# Editing a nanobody against an Aha1-like domain protein

The target is the Activator of Hsp90 ATPase homologue 1/2-like C-terminal domain-containing protein from Propionibacteriales.

Target sequence: MDTSPIVHELTLTCTPDHAFEVFTSRIGEWWDPQYSGNPETLTSVTIDPRMRGQITERHSDGSEHDWGEVIAWDPPAKVAFSFTLAQDRTVPSVVRATFVPSDEGTRMTFEHDGWNELNAEARGKFNEWPHLLERFVEATR

Starting nanobody, numbered sequentially rather than by an antibody scheme: QLQLVESGGGLVQAGGSMRLSCAASRNFVSYQAGWHRQAPGKQRELVAKIGISYTDYADSVKGRFTISRDNTKNTVYLQMNSLKVEDTAVYYCAAFRFFQADDYWGQGTQVTVSS

Backbone model:
């Protein structure tokens, strides 16, 4: 049983303000629909930009599914939210992104954490963050 | 509801090769898919997984087994080379999506490796 954080570190050529904006306000532009409840009907993914704001996917039939809620909101340096995709909603994981200025832009650390005995089986389903983060990087350009 | 049907199993001598197929009842390009196996008296274990951008293998099969998919045929394959007696098991196809809690499983196909 692996309960360690899933960690990815990225070097971005944009400012922390821009990276934070793309990661949060523009998540729906880079999120791959294949990682939603139904890729053929997905119309948006949004993050309400405040503490306890909902992260919600929406579909063409009017249905909505929340992923979790914002638990840290410190633009442009940090965002975190609870995360329930592919798991029991009562035992969420946590997604965190931090953005630190660097000489050539921004150093980003992405973490998917909050693993425990009750949700660790779901951890093994999250093998595609590199793919999603590549799309995020493209969207920053 | 997605249905998965395995085929290609059977009896093979150690050192031999075999290819398993897993056919899906509908388009499953959005699914991550994999092969698991269960030997008598043992727990079911992951053998190989394939996603949009990755493949992953159990250590015991690395270099010997290859997972692949053909989305035009809605089919996932497991090419098994250099088979060993300890590869004897029922092999199950499984599929899931990132956002769904439920997994879909086939009924299994027996692979028996004789010495």
């Amino acid at each position: 049983m692996d309960t360690s954080p899933i960690v990815h570190e990225l070097t971005l050529t944009c400012t922390p303000d821009h990276a934070f904006e793309v990661f949060t306000s523009r998540i729906g532009e880079w999120w791959d629909p294949q990682y939603s409840g139904n890729p053929e009907t997905l119309t948006s993914v949004t993050i309400d930009p405040r503490m306890r704001g909902q992260i919600t996917e929406r579909h063409s039939d009017g249905s909505e599914h929340d992923w979790g809620e914002v638990i840290a909101w410190d633009p442009p340096a940090k965002v975190a939210f609870s995360f329930t995709l592919a798991q029991d909603r009562t035992v969420p994981s946590v997604v965190r992104a931090t953005f630190v200025p660097s000489d050539e832009g921004t150093r980003m650390t992405f973490e998917h954490d909050g693993w425990n005995e009750l949700n660790a089986e779901a951890r093994g389903k999250f093998n595609e963050w590199p793919h999603l983060l590549e799309r995020f990087v493209e969207a920053t350009r | 509801q997605l249905q998965l049907v395995e085929s290609g199993g059977g009896l093979v001598q150690a050192g031999g090769s075999m290819r398993l197929s897993c056919a899906a009842s509908r388009n499953f390009v959005s699914y991550q898919a994999g092969w698991h196996r269960q030997a008598p008296g043992k727990q079911r274990e992951l053998v190989a997984k394939i996603g949009i951008s990755y493949t992953d293998y159990a250590d015991s099969v690395k270099g010997r087994f290859t997972i692949s998919r053909d989305n035009t045929k809605n089919t996932v394959y497991l090419q098994m080379n250099s088979l060993k007696v300890e590869d004897t098991a029922v092999y199950y196809c499984a599929a899931f999506r990132f956002f769904q809690a439920d997994d879909y499983w086939g009924q299994g196909t027996q692979v028996t490796v004789s010495s």

All structures here are models, and the effects on binding are predicted from them rather than measured.

## A101P

What is A101P likely to do to binding?

Prediction: Likely nothing. In the binder's CDR3, Ala101 makes a backbone hydrogen bond to target Lys125. Proline gives that up and rests against target Gln87, apparently an even trade. The starting sequence remains the working design.

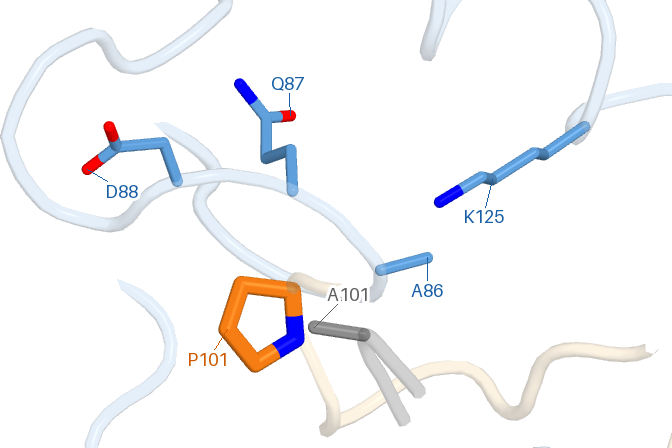
A101P beside target Gln87 and Lys125, with the old side chain gray, the new one orange and target residues blue. Here and below, any dashes link polar atoms that lie close in one sampled model; the text goes by what most predictions agree on, which may be fewer bonds.

## S53K

In which direction does S53K shift affinity for the target?

Prediction: Upward; affinity likely rises a great deal. Lysine at this CDR2 position loses serine's side-chain hydrogen bond to target Glu128, but keeps the backbone bond to it and the contact with target His131.

Next door, binder Tyr54 leaves target Asn127, meets Pro130 and gains hydrogen bonds to Glu128 and His131. The benefit may therefore come from how the loop settles. S53K joins the working design.

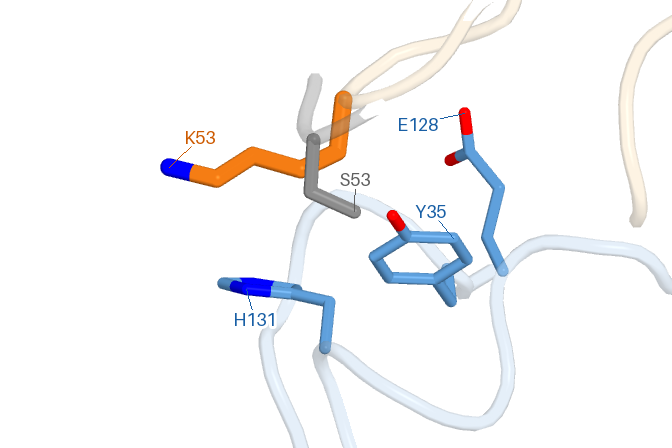
S53K with target Tyr35, Glu128 and His131.

## F99Y

Does F99Y help or harm binding?

Prediction: Neither, really. Phe99 in the binder's CDR3 lies against target Gly37. Tyrosine does the same and also reaches target His65, to no evident benefit. The edit is not kept.

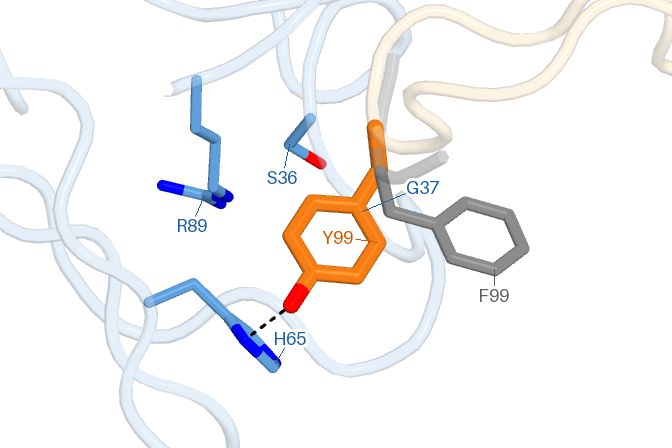
F99Y with target Ser36, Gly37 and His65.

## F99S

What does F99S do to the interaction with the target?

Prediction: It is expected to tighten the interaction. Serine touches target Gly37 just as phenylalanine does, so the contacts do not explain the gain. A small polar side chain may suit this target loop better than either aromatic ring. F99S is carried forward.

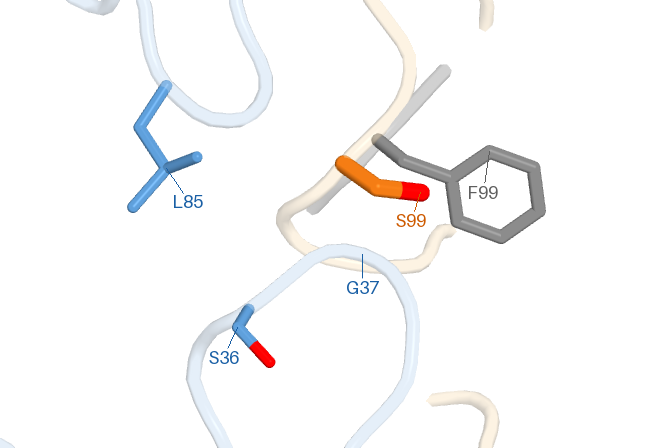
F99S with target Ser36, Gly37 and Leu85.

## Y54I+R97N+F98Y

What is Y54I+R97N+F98Y likely to do to binding?

Prediction: Likely enhance it. In CDR2, binder Ile54 keeps tyrosine's backbone bond and packing with target Glu128 but loses His131. In CDR3, binder Asn97 hydrogen-bonds to the backbone of target Gly37, which arginine only grazes. Binder Tyr98 stays against target Tyr35, exchanging its packing on Leu85, Ala86 and Phe126 for a backbone-to-backbone bond with Ala86.

Elsewhere, binder Ser30 and Gln32 gain hydrogen bonds to the backbones of target Gln34 and Lys125, respectively. No single edit can take the credit, and all three enter the working design.

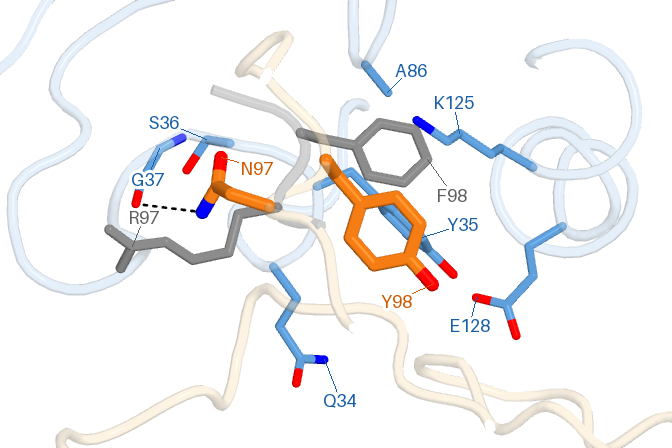
F98Y and R97N with target Tyr35, Gly37 and Ala86.

## I54K+N97F+S99A

Which way does I54K+N97F+S99A move affinity?

Prediction: Downward; affinity likely drops sharply. Binder Lys54 preserves the contacts with target Glu128. However, binder Asn97 and Ser99 both hydrogen-bond to the backbone of target Gly37 in the working design, whereas phenylalanine and alanine hardly reach the target. Losing those polar groups is a plausible cause, though the edits are not tested separately. None is kept.

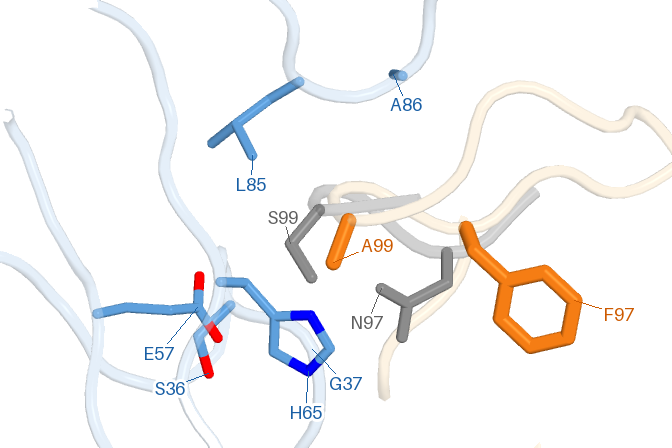
S99A and N97F with target Ser36, Gly37, His65 and Ala86.

## I52R

Is I52R a help or a harm to binding?

Prediction: A serious harm, in the model. Binder Ile52, in CDR2, nestles against target Gln34 and Tyr35 and makes a backbone bond to Glu128. Arginine gains a salt bridge with target Asp32 but loses the Tyr35 contact, and binder positions 52 and 53 both lose their backbone bonds to target Glu128. A compact hydrophobic residue seems to seat this loop better, and isoleucine stays.

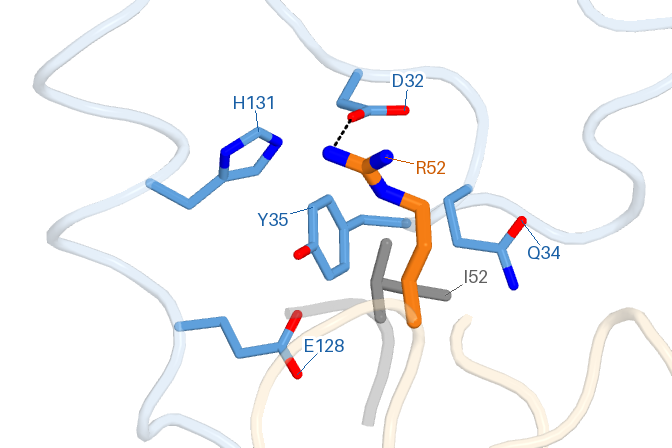
I52R with target Asp32, Gln34, Tyr35 and Glu128.

## N97S

How does N97S affect the interaction?

Prediction: It likely loosens it. Binder Asn97 touches target Gly37 and bonds to its backbone, while serine only brushes target Ala86 and Lys125. Serine is polar too, but is probably too short to make the same bond. The working design keeps asparagine.

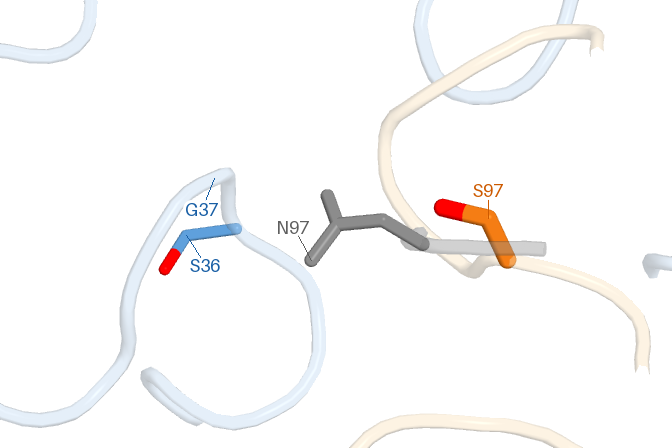
N97S with target Ser36 and Gly37.

## D103Y

What is D103Y likely to do to binding?

Prediction: Likely diminish it greatly. Asp103 in the binder's CDR3 forms a salt bridge with target Lys125, which an uncharged tyrosine cannot supply. The mutant cannot be placed reliably on the target, so its new contacts are unknown and the lost charge is only a likely cause. The edit is dropped.

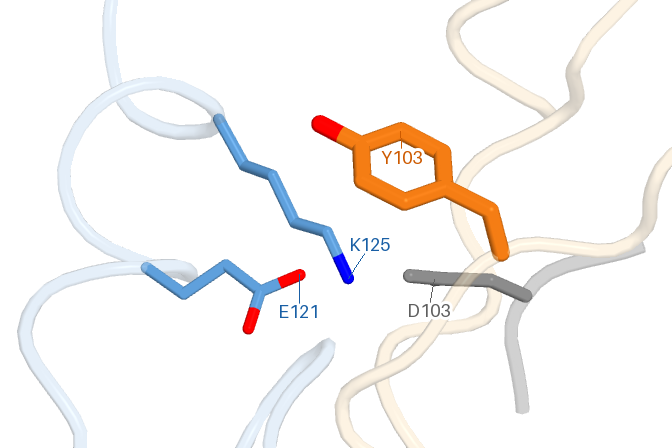
D103Y laid onto the working design's pose, with target Glu121 and Lys125.

## A101D

In which direction does A101D shift affinity?

Prediction: Downward; affinity likely drops. Binder Ala101 now only skims the target, and aspartate adds a salt bridge with target Arg89. The hydrogen bonds from binder Ser30 and Gln32 to the target backbone disappear, however, which may outweigh the new charge pair. Alanine stays.

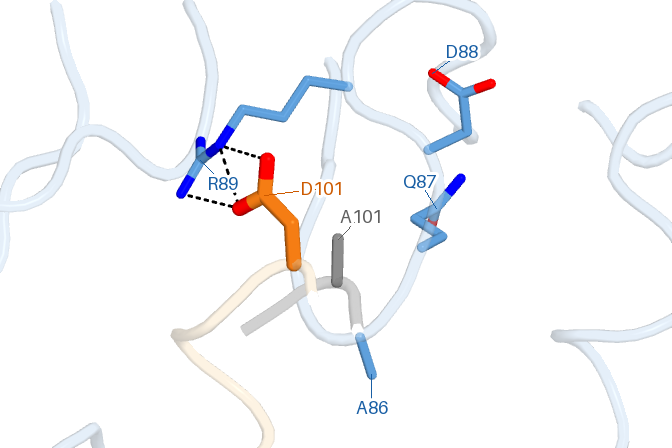
A101D with target Gln87, Asp88 and Arg89.

## A101Y

Does A101Y help or harm binding?

Prediction: It likely harms it. Tyrosine leans on target Gln87 and Arg89, where alanine makes little contact. Binder Ser30 switches from target Gln34 to Gly37, and binder Gln32 loses its bond to target Lys125. As with aspartate, reaching for Arg89 may disturb the fit elsewhere. The working design is unchanged.

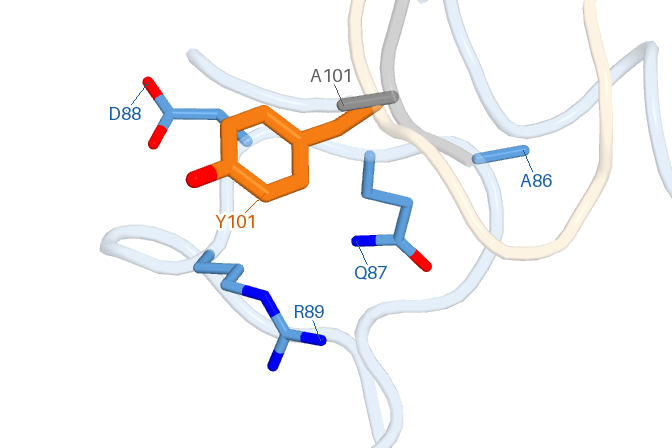
A101Y with target Gln87, Asp88 and Arg89.

## I54S

What does I54S do to the interaction?

Prediction: It is expected to loosen it. Serine retains the backbone bond to target Glu128 and adds a side-chain bond, but loses isoleucine's packing against that residue. A hydrogen bond that competes with water may be worth less than the nonpolar contact it replaces. Isoleucine is retained.

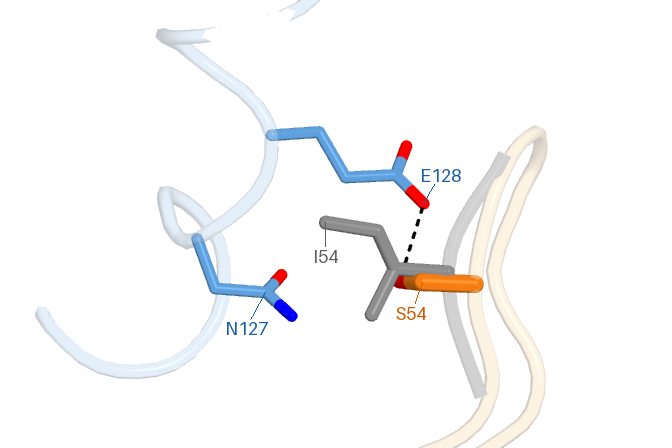
I54S with target Asn127 and Glu128.

## V29R

What effect is V29R likely to have on binding?

Prediction: It likely diminishes it. Val29 in the binder's CDR1 scarcely meets target Gln34, while arginine reaches a salt bridge with target Glu40. Binder Ser30 and Gln32 again lose their bonds to the target backbone, suggesting that the new pairing comes at the expense of the existing fit. The edit is left out.

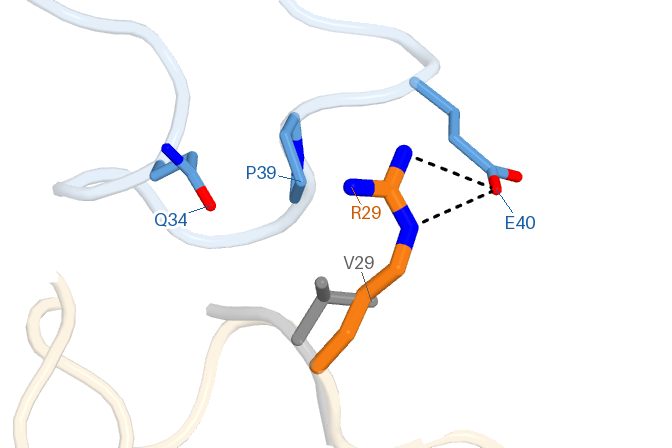
V29R with target Gln34, Pro39 and Glu40.

## S30E+F96I+Y98M

Which way does S30E+F96I+Y98M move affinity?

Prediction: Downward; affinity likely falls steeply. In the working design, binder Ser30 bonds to target Gln34, binder Phe96 rests on target Ala86 and Lys125, and binder Tyr98 engages target Tyr35 and Ala86. The mutant has no dependable modelled arrangement to compare. Removing two rings while adding a charge may be too disruptive, but no one edit can be blamed. All three are discarded.

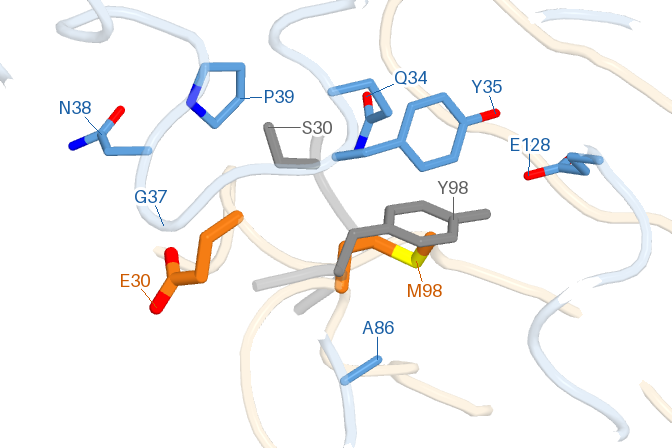
Y98M and S30E with target Gln34, Tyr35 and Ala86.

## G51R

Is G51R a help or a harm to binding?

Prediction: Likely a large harm. Gly51 in the binder's CDR2 makes only glancing contact with target Glu128. Arginine forms a salt bridge there, hydrogen-bonds to target Tyr35 and presses against Gln34. Yet binder Ser30, Gln32 and Lys49 all lose bonds to the target backbone, as though the added bulk pushes the partners out of register. Glycine stays.

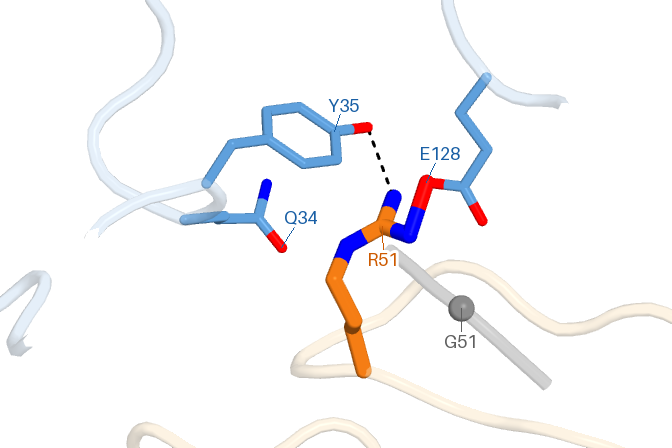
G51R with target Gln34, Tyr35 and Glu128.

## Y98I

How does Y98I affect the interaction?

Prediction: It likely loosens it. Isoleucine keeps tyrosine's contact with target Tyr35 and its backbone bond to Ala86, and adds packing on Ser36, Leu85, Ala86 and Phe126. These local contacts do not explain the decline, though the loss of the bonds from binder Ser30 and Gln32 to the target backbone might. The working design keeps tyrosine.

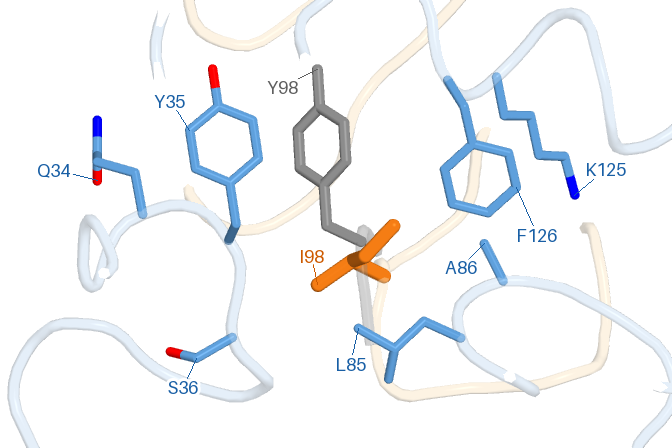
Y98I with target Tyr35, Leu85, Ala86 and Phe126.

## D103S

What is D103S likely to do to binding?

Prediction: Likely diminish it severely. The salt bridge from binder Asp103 to target Lys125 gives way to a faint contact, and binder Ser30, Gln32 and Asn97 lose hydrogen bonds too. Since small serine and bulky tyrosine both fare badly, the negative charge is probably what matters. Aspartate stays.

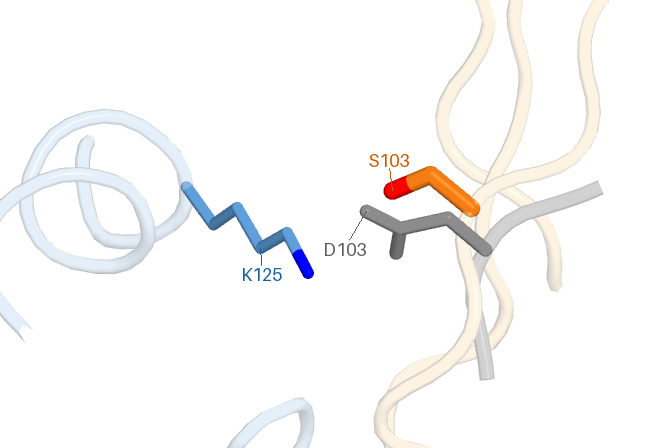
D103S with target Lys125.

## S30Y

In which direction does S30Y shift affinity?

Prediction: Downward; affinity likely drops. Tyrosine at this CDR1 position spreads over target Asn38, Pro39 and Glu40 and hydrogen-bonds to Glu40. It forfeits serine's bond to target Gln34, and binder Gln32 loses its bond to target Lys125. The smaller residue seems to fit better, and the edit is not adopted.

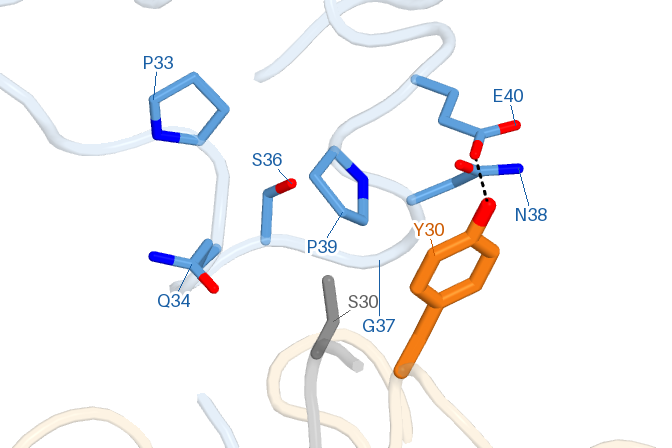
S30Y with target Gln34, Asn38, Pro39 and Glu40.

## S53K+Y54I+R97N+F98Y+F99S

The best design overall carries these five edits. It is predicted to bind far better than the starting nanobody, and its interface is modelled with confidence.

Final sequence: QLQLVESGGGLVQAGGSMRLSCAASRNFVSYQAGWHRQAPGKQRELVAKIGIKITDYADSVKGRFTISRDNTKNTVYLQMNSLKVEDTAVYYCAAFNYSQADDYWGQGTQVTVSS

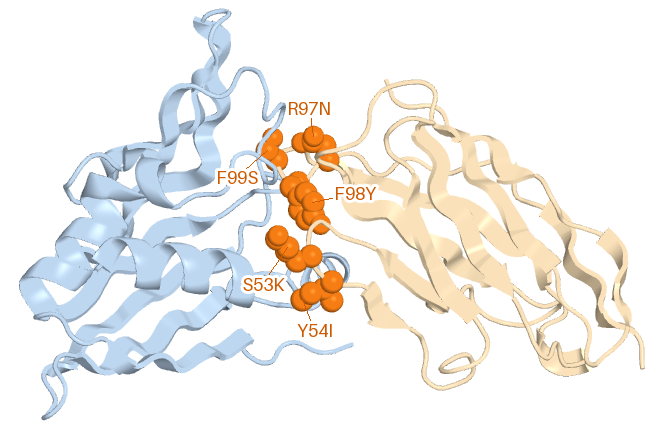
The whole final complex, with the target pale blue, the binder pale orange and the side chains that differ from the start as orange spheres.

## What does this target want from a binder?

The predictions favor a CDR2 whose backbone bonds to target Glu128 from positions 52, 53 and 54. Isoleucine suits 52, against target Gln34 and Tyr35. Lysine does much better than serine at 53, beside target His131, and isoleucine does better than serine at 54.

In CDR3, they favor a negative charge at 103 for target Lys125, and modest polar side chains for the backbone of target Gly37: asparagine at 97 and serine at 99. Tyrosine is preferred to isoleucine at 98. Binder Phe96 supplies packing, though it is never edited alone.

Small residues are favored at binder positions 29, 30, 51 and 101. Hydrogen bonds from binder Ser30 and Gln32 to the target backbone accompany the best fit, although their loss may be a sign of a shifted interface rather than its cause.

The predictions argue against removing the charge at binder position 103, shortening the side chain at 97, or putting arginine at 51 or 52. New salt bridges to target Asp32, Glu40, Arg89 and Glu128 each come with lost bonds elsewhere and weaker predicted binding, so an added contact should be weighed against what it displaces.